Binder design against alpha-ribazole phosphatase

The target is alpha-ribazole phosphatase from Symbiobacterium.

Target sequence: MTCTLFLVRHGATAANAEGRYVGWEEHPLSADGLAQAEAAARYLSRFRLTGMRTSDLMRCRQTAERIGRATGLTPAPDPRLRELNFGRFSGLTYEEIARQWPEELAAWLADPEHAPPPGGESLASLRSRALAALPRQDGAVVVTHGGVIRTVLAHLTGRGLWDWRVPPGAMVLLRWDGERAVDEPRVWRPEAGE

Starting minibinder sequence: GVDLEKLDELSEKEFNKVVEEYYKKINEEYIKLIKEGKLSPDNELYRLTIKFQKIYILSLFDFPTDDEENRKELIEIIKEFDKAVKEEE

Folding the sequences together gives this model.
Amino acid sequence: MTCTLFLVRHGATAANAEGRYVGWEEHPLSADGLAQAEAAARYLSRFRLTGMRTSDLMRCRQTAERIGRATGLTPAPDPRLRELNFGRFSGLTYEEIARQWPEELAAWLADPEHAPPPGGESLASLRSRALAALPRQDGAVVVTHGGVIRTVLAHLTGRGLWDWRVPPGAMVLLRWDGERAVDEPRVWRPEAGE
Amino acid sequence: GVDLEKLDELSEKEFNKVVEEYYKKINEEYIKLIKEGKLSPDNELYRLTIKFQKIYILSLFDFPTDDEENRKELIEIIKEFDKAVKEEE
């Protein structure tokens, strides 16, 4: 049975511009991020949608709130949709991680699938929880994070993680049968205005 | 076999393969720098490895990126890295 889902990456935050590994830290949307959420909400208001799940992190809840106002959907928070848990890397820039945790960084880079950041989680763990959280209801919206979307798309299409470009505010149209994508997922960012 | 002077001519798919190959080389160099105690901004190879790794990993998570600018930067880093590694031999 084929399902159509809309995956939405939350709008931009100020922390994104600083190059910090945010993970589970709470950061609100920036002004640009709010505008991106409004554009996604406007785009989605044109469809008959059946439900919405969202990461429970603030940046996703803010994005989902705007979509909910435009579509009439009530967002359902789900912690399985959170970004990667960066553990001890959280809040640090890449340079700070490389200085403070050089051996752990090397181990993570060599096998990010199975080696977590210290106190964090592996990409395999992220993939497992994210796939379990995808709605099986046709026409559902999922508001989540870049790492989650890329991991899901890579798994369902058999392509690499870095084959997917999912900027803040991006939308993904995914059609899948519960095991794999049935056609090429469409990735774009809804236009601002109207 | 990769011709470094033609990196900007590769398709996206071909370029991504080169990036994956250099990611392995970059990580090997990072481990070598750890063992040699050369994790310093004054070390050219350290700066190049950090810059490459940052672009590669940042593009995966919640970071604003410009794919076209990232490609240009990665091409430059690859060329500089390859030259710097050869100069240490």
């Amino acid at each position: 049975m084929t399902c159509t889902l809309f995956l939405v990456r939350h709008g931009a935050t100020a922390a994104n511009a600083e190059g910090r590994y945010v993970g589970w830290e709470e950061h609100p949307l920036s002004a640009d991020g709010l505008a991106q959420a409004e554009a996604a909400a406007r785009y989605l208001s044109r469809f008959r949608l059946t439900g919405m799940r969202t990461s429970d992190l603030m940046r996703c809840r803010q994005t989902a709130e705007r979509i909910g106002r435009a579509t009439g959907l009530t967002p359902a928070p789900d912690p399985r949709l959170r970004e990667l848990n960066f553990g001890r890397f959280s809040g640090l820039t890449y340079e700070e991680i490389a200085r403070q945790w050089p051996e752990e960084l090397a181990a993570w880079l060599a096998d990010p699938e199975h080696a977590p950041p210290p106190g964090g989680e592996s990409l395999a763990s992220l993939r497992s929880r994210a796939l379990a959280a995808l709605p099986r209801q046709d026409g559902a919206v999922v508001v989540t994070h870049g790492g989650v979307i890329r991991t899901v798309l890579a798994h369902l299409t058999g392509r690499g993680l870095w084959d997917w470009r999912v900027p803040p505010g991006a939308m993904v149209l995914l059609r899948w049968d519960g095991e794999r994508a049935v056609d090429e997922p469409r990735v774009w960012r809804p236009e601002a205005g109207e | 076999g990769v011709d470094l002077e033609k990196l900007d001519e590769l398709s996206e798919k071909e370029f991504n393969k080169v990036v994956e190959e250099y990611y392995k080389k970059i990580n090997e160099e990072y481990i070598k720098l750890i063992k040699e105690g050369k994790l310093s901004p004054d070390n050219e190879l350290y700066r190049l490895t950090i810059k490459f790794q940052k672009i590669y990993i940042l593009s995966l998570f919640d970071f604003p990126t410009d794919d076209e600018e990232n490609r240009k930067e990665l091409i430059e880093i690859i060329k500089e890295f390859d030259k710097a590694v050869k100069e240490e031999e």

All structures and binding outcomes described here are computational predictions, and none has been measured.

What happens when the starting binder takes L39F, Y46F and Y56Q together? Predicted affinity decreases sharply, and the start remains the parent. In the binder's loop, Phe39 rests on the target's Pro102 as leucine did. In helix 2, Phe46 gives up a faint touch on the target's Ala98, and Gln56 still meets the target's Trp162, though without an aromatic ring. The binder's Leu60 also loses its backbone hydrogen bond to the target's Arg150. Weaker packing against the tryptophan could contribute, but this step cannot separate the changes.

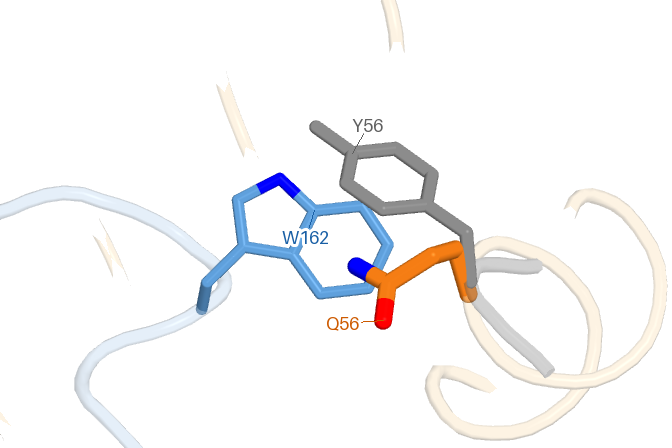
Y56Q beside the target's Trp162, with the old side chain in gray, the new one in orange and target residues in blue. These views use one predicted model apiece and draw its polar contacts as dashes; the text goes by what most predictions agree on, which may be fewer bonds.

How does Y30L, in the binder's first helix, compare with the parent? It ranks lower and is dropped. Tyr30 lies across the target's Pro102, Leu105 and Ala106, whereas leucine meets Leu109 and Ala110 in a shifted pose. The binder's Tyr23 comes away from the target's Leu109, and its Ile34 leaves Pro102. The broad ring seems to hold the two helices in register in a way the shorter leucine cannot.

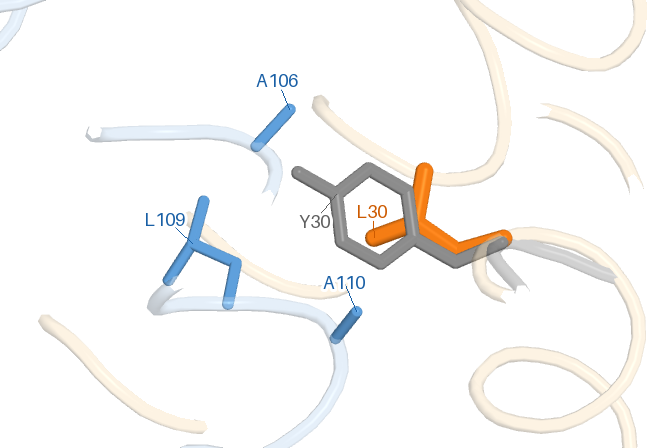
Y30L with the target's Ala106, Leu109 and Ala110, the old binder overlaid on the new pose.

What does L58H do in helix 2? Computed binding goes up, and this design becomes the parent. Leu58 only packs against the target's Tyr21. Histidine keeps that contact, adds a hydrogen bond to the same tyrosine and reaches the target's Gly19. A compact ring that can both pack and hydrogen-bond probably suits this partly polar surface better than a pure hydrocarbon does.

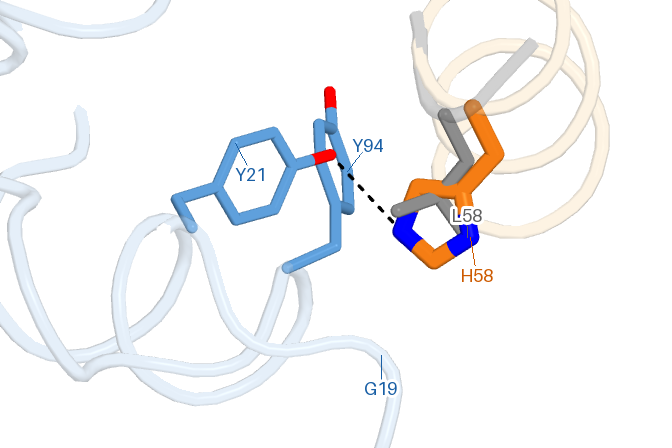
L58H near the target's Gly19, Tyr21 and Tyr94.

What follows from S59G, D62G and F63E, where helix 2 runs into a loop? Predicted affinity increases, and all three changes join His58 in the new parent. Gly59 keeps serine's backbone hydrogen bond to the target's Arg150 but no longer touches Trp162. Position 62 trades its contacts with the target's Arg9 for a backbone bond to Arg150. Phe63 had lain on the target's Arg20 and Tyr21; Glu63 instead forms a salt bridge with Arg9 and a hydrogen bond with the target's Asn16. The binder's Pro64 now packs on the target's Val166 and Pro167. Glycine's flexibility may let the loop bring its acid to the arginine, though the gain belongs to the set as a whole.

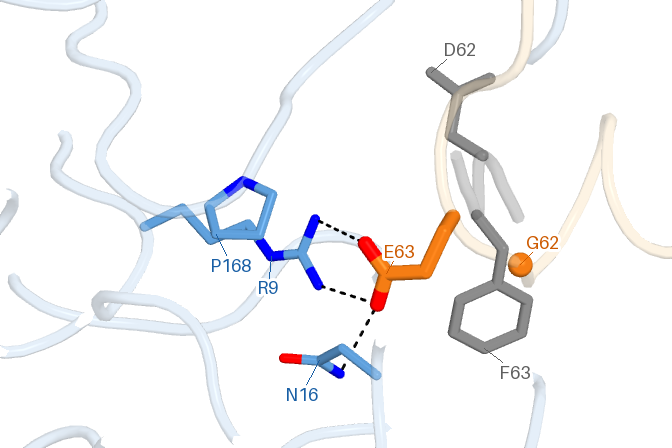
D62G and F63E with the target's Arg9, Asn16 and Pro168, the old binder overlaid on the new pose.

How does the new parent respond to N27Q, H58Y and P64D? The variant ranks lower, so none is kept. In helix 1, the longer Gln27 packs on the target's Leu109 and bonds to its backbone. Tyr58 only grazes the target, as His58 does in this parent. Asp64 meets the target's Pro167 and Pro168 but gives up proline's packing on Arg165 and Val166, and the binder's Gly62 loses its bond to Arg150. The disturbed loop may outweigh the new hydrogen bond, but no single change can be blamed.

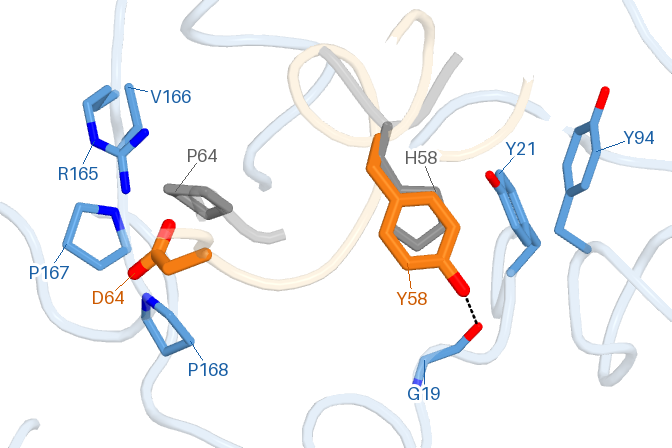
P64D and H58Y among target residues including Tyr21, Arg165, Val166, Pro167 and Pro168.

What is the effect of K54A in helix 2? Computed binding goes down, and the lysine stays. Lys54 packs along the target's Tyr94 and Glu95 and forms a salt bridge with the glutamate. Alanine retains only the tyrosine contact, and hydrogen bonds from the binder's Gly62 and Glu63 also disappear. The position appears to benefit from a long side chain with a positive tip.

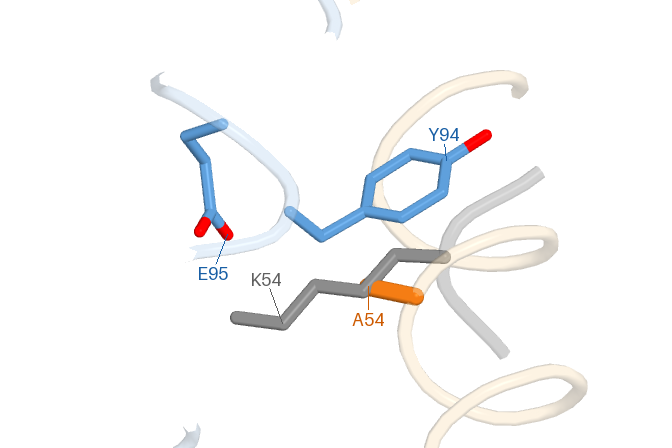
K54A next to the target's Tyr94 and Glu95.

Where do E12D, N27Q and Q53M leave the design? Predicted affinity is much lower, and the parent is unchanged. Binder position 12 has no stable contact with either acid, while Gln27 again bonds to the backbone of the target's Leu109. In helix 2, Met53 packs on the target's Tyr94 and Leu109 as glutamine did, but lacks the amide that hydrogen-bonds to Tyr94. That lost bond is a plausible cost, although the contacts hardly explain so large a drop.

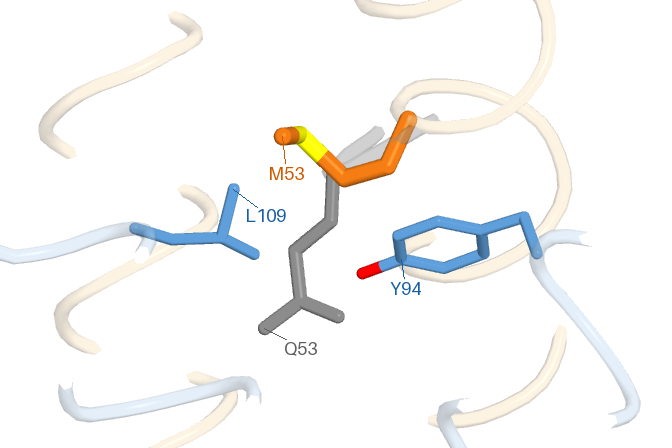
Q53M with the target's Tyr94 and Leu109.

What does Y30L do in the current parent, with its remodelled loop? Predicted affinity decreases steeply, so Tyr30 is retained. Here the tyrosine also hydrogen-bonds to the backbone of the target's Ala98. Leucine has no hydroxyl for this and settles on the target's Ala106 and Leu109. The pose shifts again, costing the binder's Tyr23 its bond to Leu109 and pulling its Ile34 off Pro102 and Glu103. New contacts near the target's Trp162 and Arg165 apparently do not compensate.

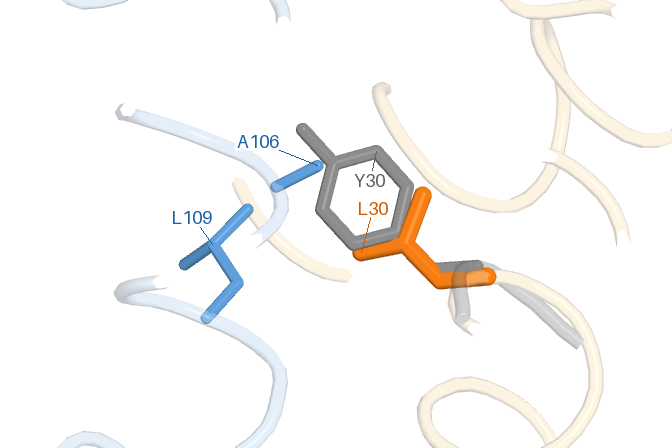
Y30L with the target's Ala106 and Leu109, the old binder superimposed on the new pose.

And if Y30L comes with N27Q and P64G? This design ranks far lower than the parent and is discarded. Leu30 again slides toward the target's Leu109 as the pose moves, and Gln27 bonds to the backbone of the target's Ala110. Gly64 has no lasting contact where proline touched the target's Arg165, Val166 and Pro167. Since Y30L alone causes a large drop, it may account for much of this one.

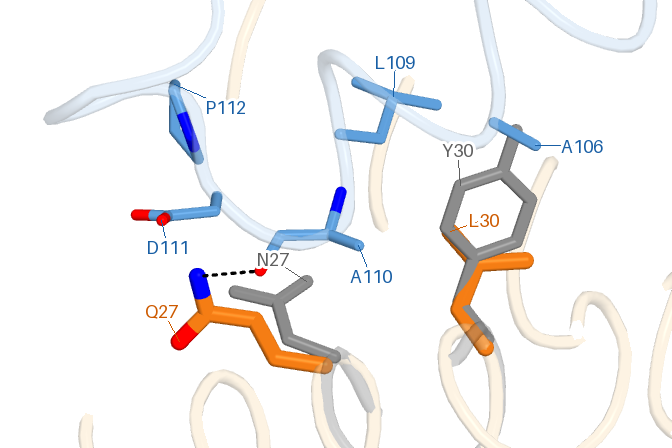
Y30L and N27Q near the target's Ala106, Leu109, Ala110, Asp111 and Pro112, the old binder overlaid on the new pose.

How does H58Y fare by itself? Computed binding goes down, and histidine remains. His58 only brushes the target's Tyr21 and Arg150, whereas Tyr58 packs on and hydrogen-bonds to Arg165 and makes a backbone bond to Arg150. However, the binder's Leu60 and Gly62 both lose their bonds to Arg150, and Leu60 leaves the target's Leu161. The larger ring seems to gain its contacts at its neighbours' expense.

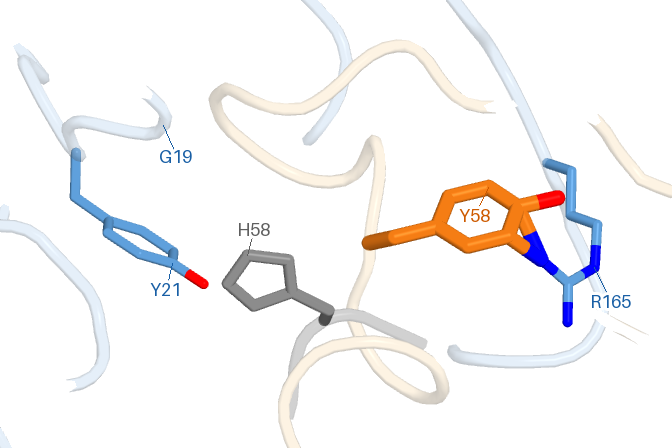
H58Y with the target's Gly19, Tyr21 and Arg165.

What about N27Q alone? Predicted affinity is lower, so the parent keeps Asn27. Glutamine packs on the target's Leu109, which asparagine scarcely reaches, but this time forms no hydrogen bond. Meanwhile the binder's Tyr30 loses the target's Pro102, and Gly62 and Pro64 lose contacts with the target's Arg150 and Val166. The extra length may nudge the binder out of place, though the local contacts give no clear cause.

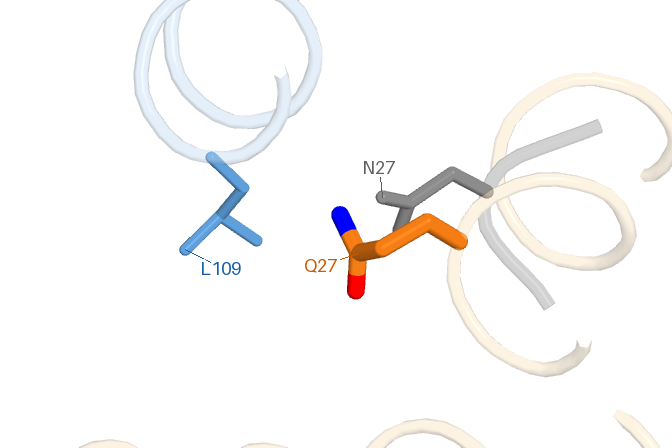
N27Q beside the target's Leu109.

What comes of P64G as the only change in the loop? It ranks lower and is not carried forward. The proline ring lies against the target's Arg165, Val166 and Pro167, and glycine offers nothing in its place. The binder's neighbouring Glu63 also loses its salt bridge to Arg9 and its hydrogen bond to the target's Asn16. Proline probably serves both as a packing surface and as a brace that keeps the glutamate oriented.

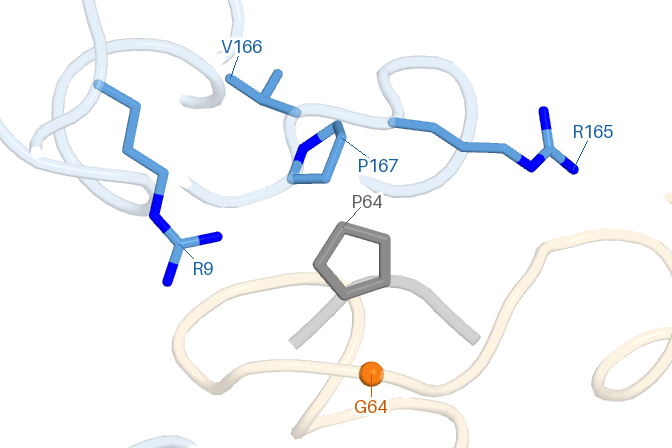
P64G with the target's Arg9, Arg165, Val166 and Pro167.

How does the binder respond to E63G? Predicted affinity decreases, and Glu63 stays. Without a side chain, the position no longer engages the target's Arg9 or Asn16. The binder's Gly62 also lets go of Arg150, and its Pro64 leaves Val166 and Pro167. This step isolates the glutamate and suggests that it anchors the surrounding loop.

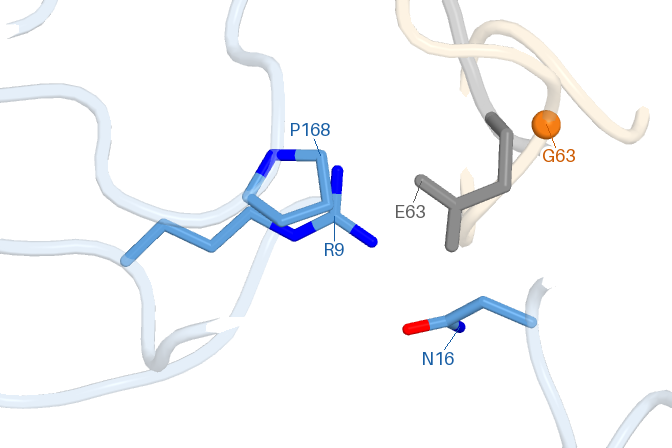
E63G near the target's Arg9, Asn16 and Pro168.

What results from combining E12D, I31K and Q53M? Computed binding goes down, leaving the parent in place. Asp12 makes no steady contact, and Lys31, in helix 1, merely skims the target's Ala106 and Ala110. Met53 again keeps its packing but lacks the hydrogen bond to the target's Tyr94, and the binder's Gly62 and Glu63 lose their polar contacts. Both designs with Met53 rank lower, which hints that the amide matters, but both also carry E12D and another change.

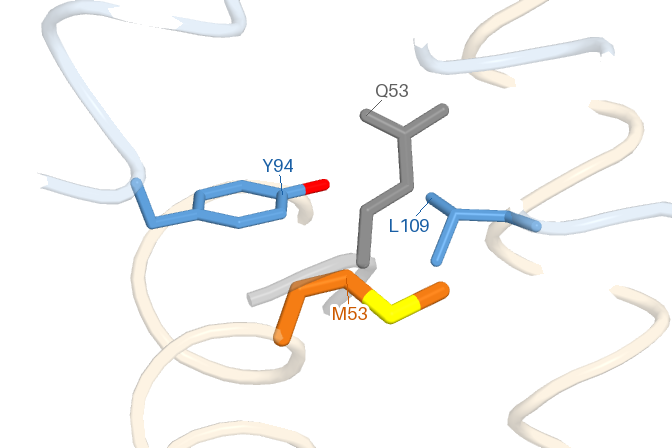
Q53M against the target's Tyr94 and Leu109.

What does G59A do near the end of helix 2? Predicted affinity is about the same, and the parent keeps its glycine. Gly59 makes a backbone hydrogen bond to the target's Arg150, while Ala59 loses that bond and packs on the target's Trp162. The two effects may roughly cancel, so the position seems to tolerate either small residue.

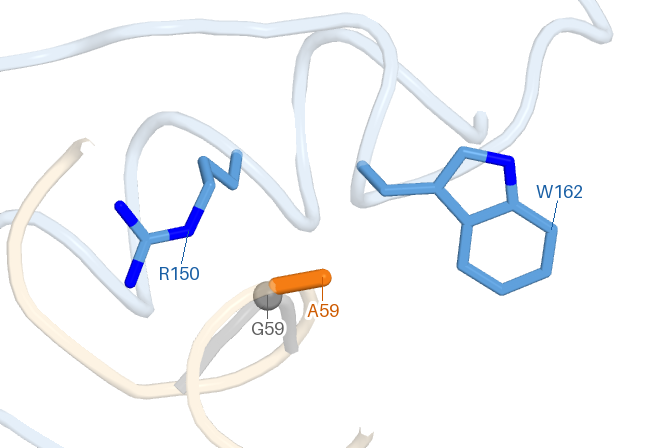
G59A with the target's Arg150 and Trp162.

What happens when E63R reverses the charge in the loop? The design ranks lower and is set aside. Arg63 still packs on the target's Asn16 but loses both the hydrogen bond to it and the salt bridge to Arg9, whose positive charge it now shares. The binder's Gly62 and Pro64 slip from the target's Arg150, Val166 and Pro167. Since glycine also lowers predicted affinity here, losing the acid may matter more than any repulsion.

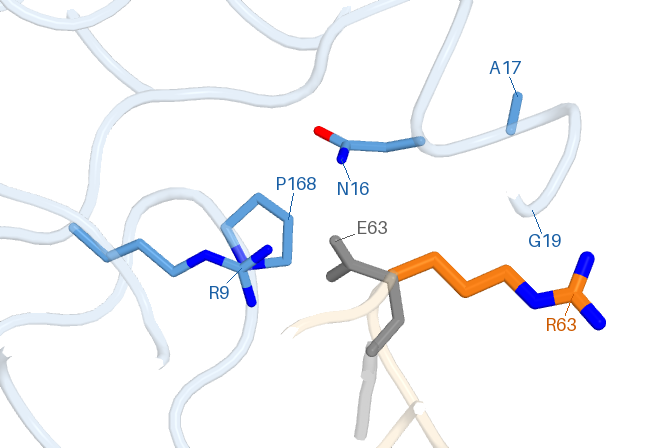
E63R among the target's Arg9, Asn16, Ala17, Gly19 and Pro168.

The best design overall carries L58H, S59G, D62G and F63E. It ranks higher than the start, and its interface is predicted with confidence.

Final sequence: GVDLEKLDELSEKEFNKVVEEYYKKINEEYIKLIKEGKLSPDNELYRLTIKFQKIYIHGLFGEPTDDEENRKELIEIIKEFDKAVKEEE

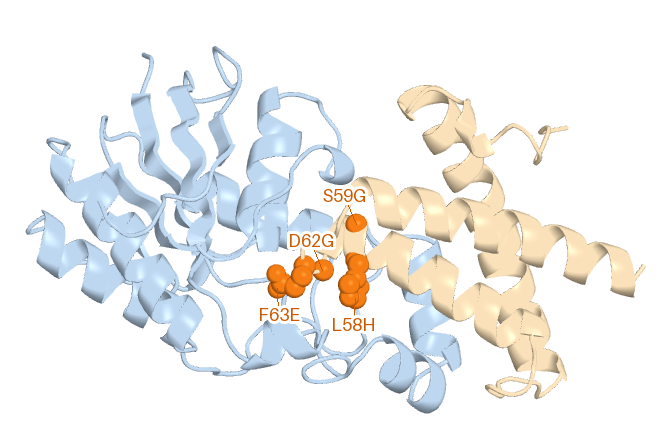
The whole final complex, with the target in pale blue, the binder in pale orange and side chains that differ from the start as orange spheres.

Against this target, the predictions favor tyrosine at binder position 30, spanning the target's Pro102, Leu105 and Ala106. In helix 2 they favor a long, positive side chain at 54 for the target's Glu95, histidine at 58, a small residue at 59 and, less certainly, an amide at 53 for Tyr94. In the loop they favor an acid at 63 for the target's Arg9 and Asn16, followed by proline at 64, with Gly62 supported only as part of a set. The binder's Tyr23, Ile57, Leu60 and Phe61 provide hydrophobic packing, notably on the target's Trp108, Leu109 and Leu161, but were never varied.

The predictions weigh against leucine at 30, alanine at 54, glycine or arginine at 63 and glycine at 64. They also disfavor lengthening Asn27 to glutamine or enlarging His58 to tyrosine, where new contacts come at the cost of existing ones nearby.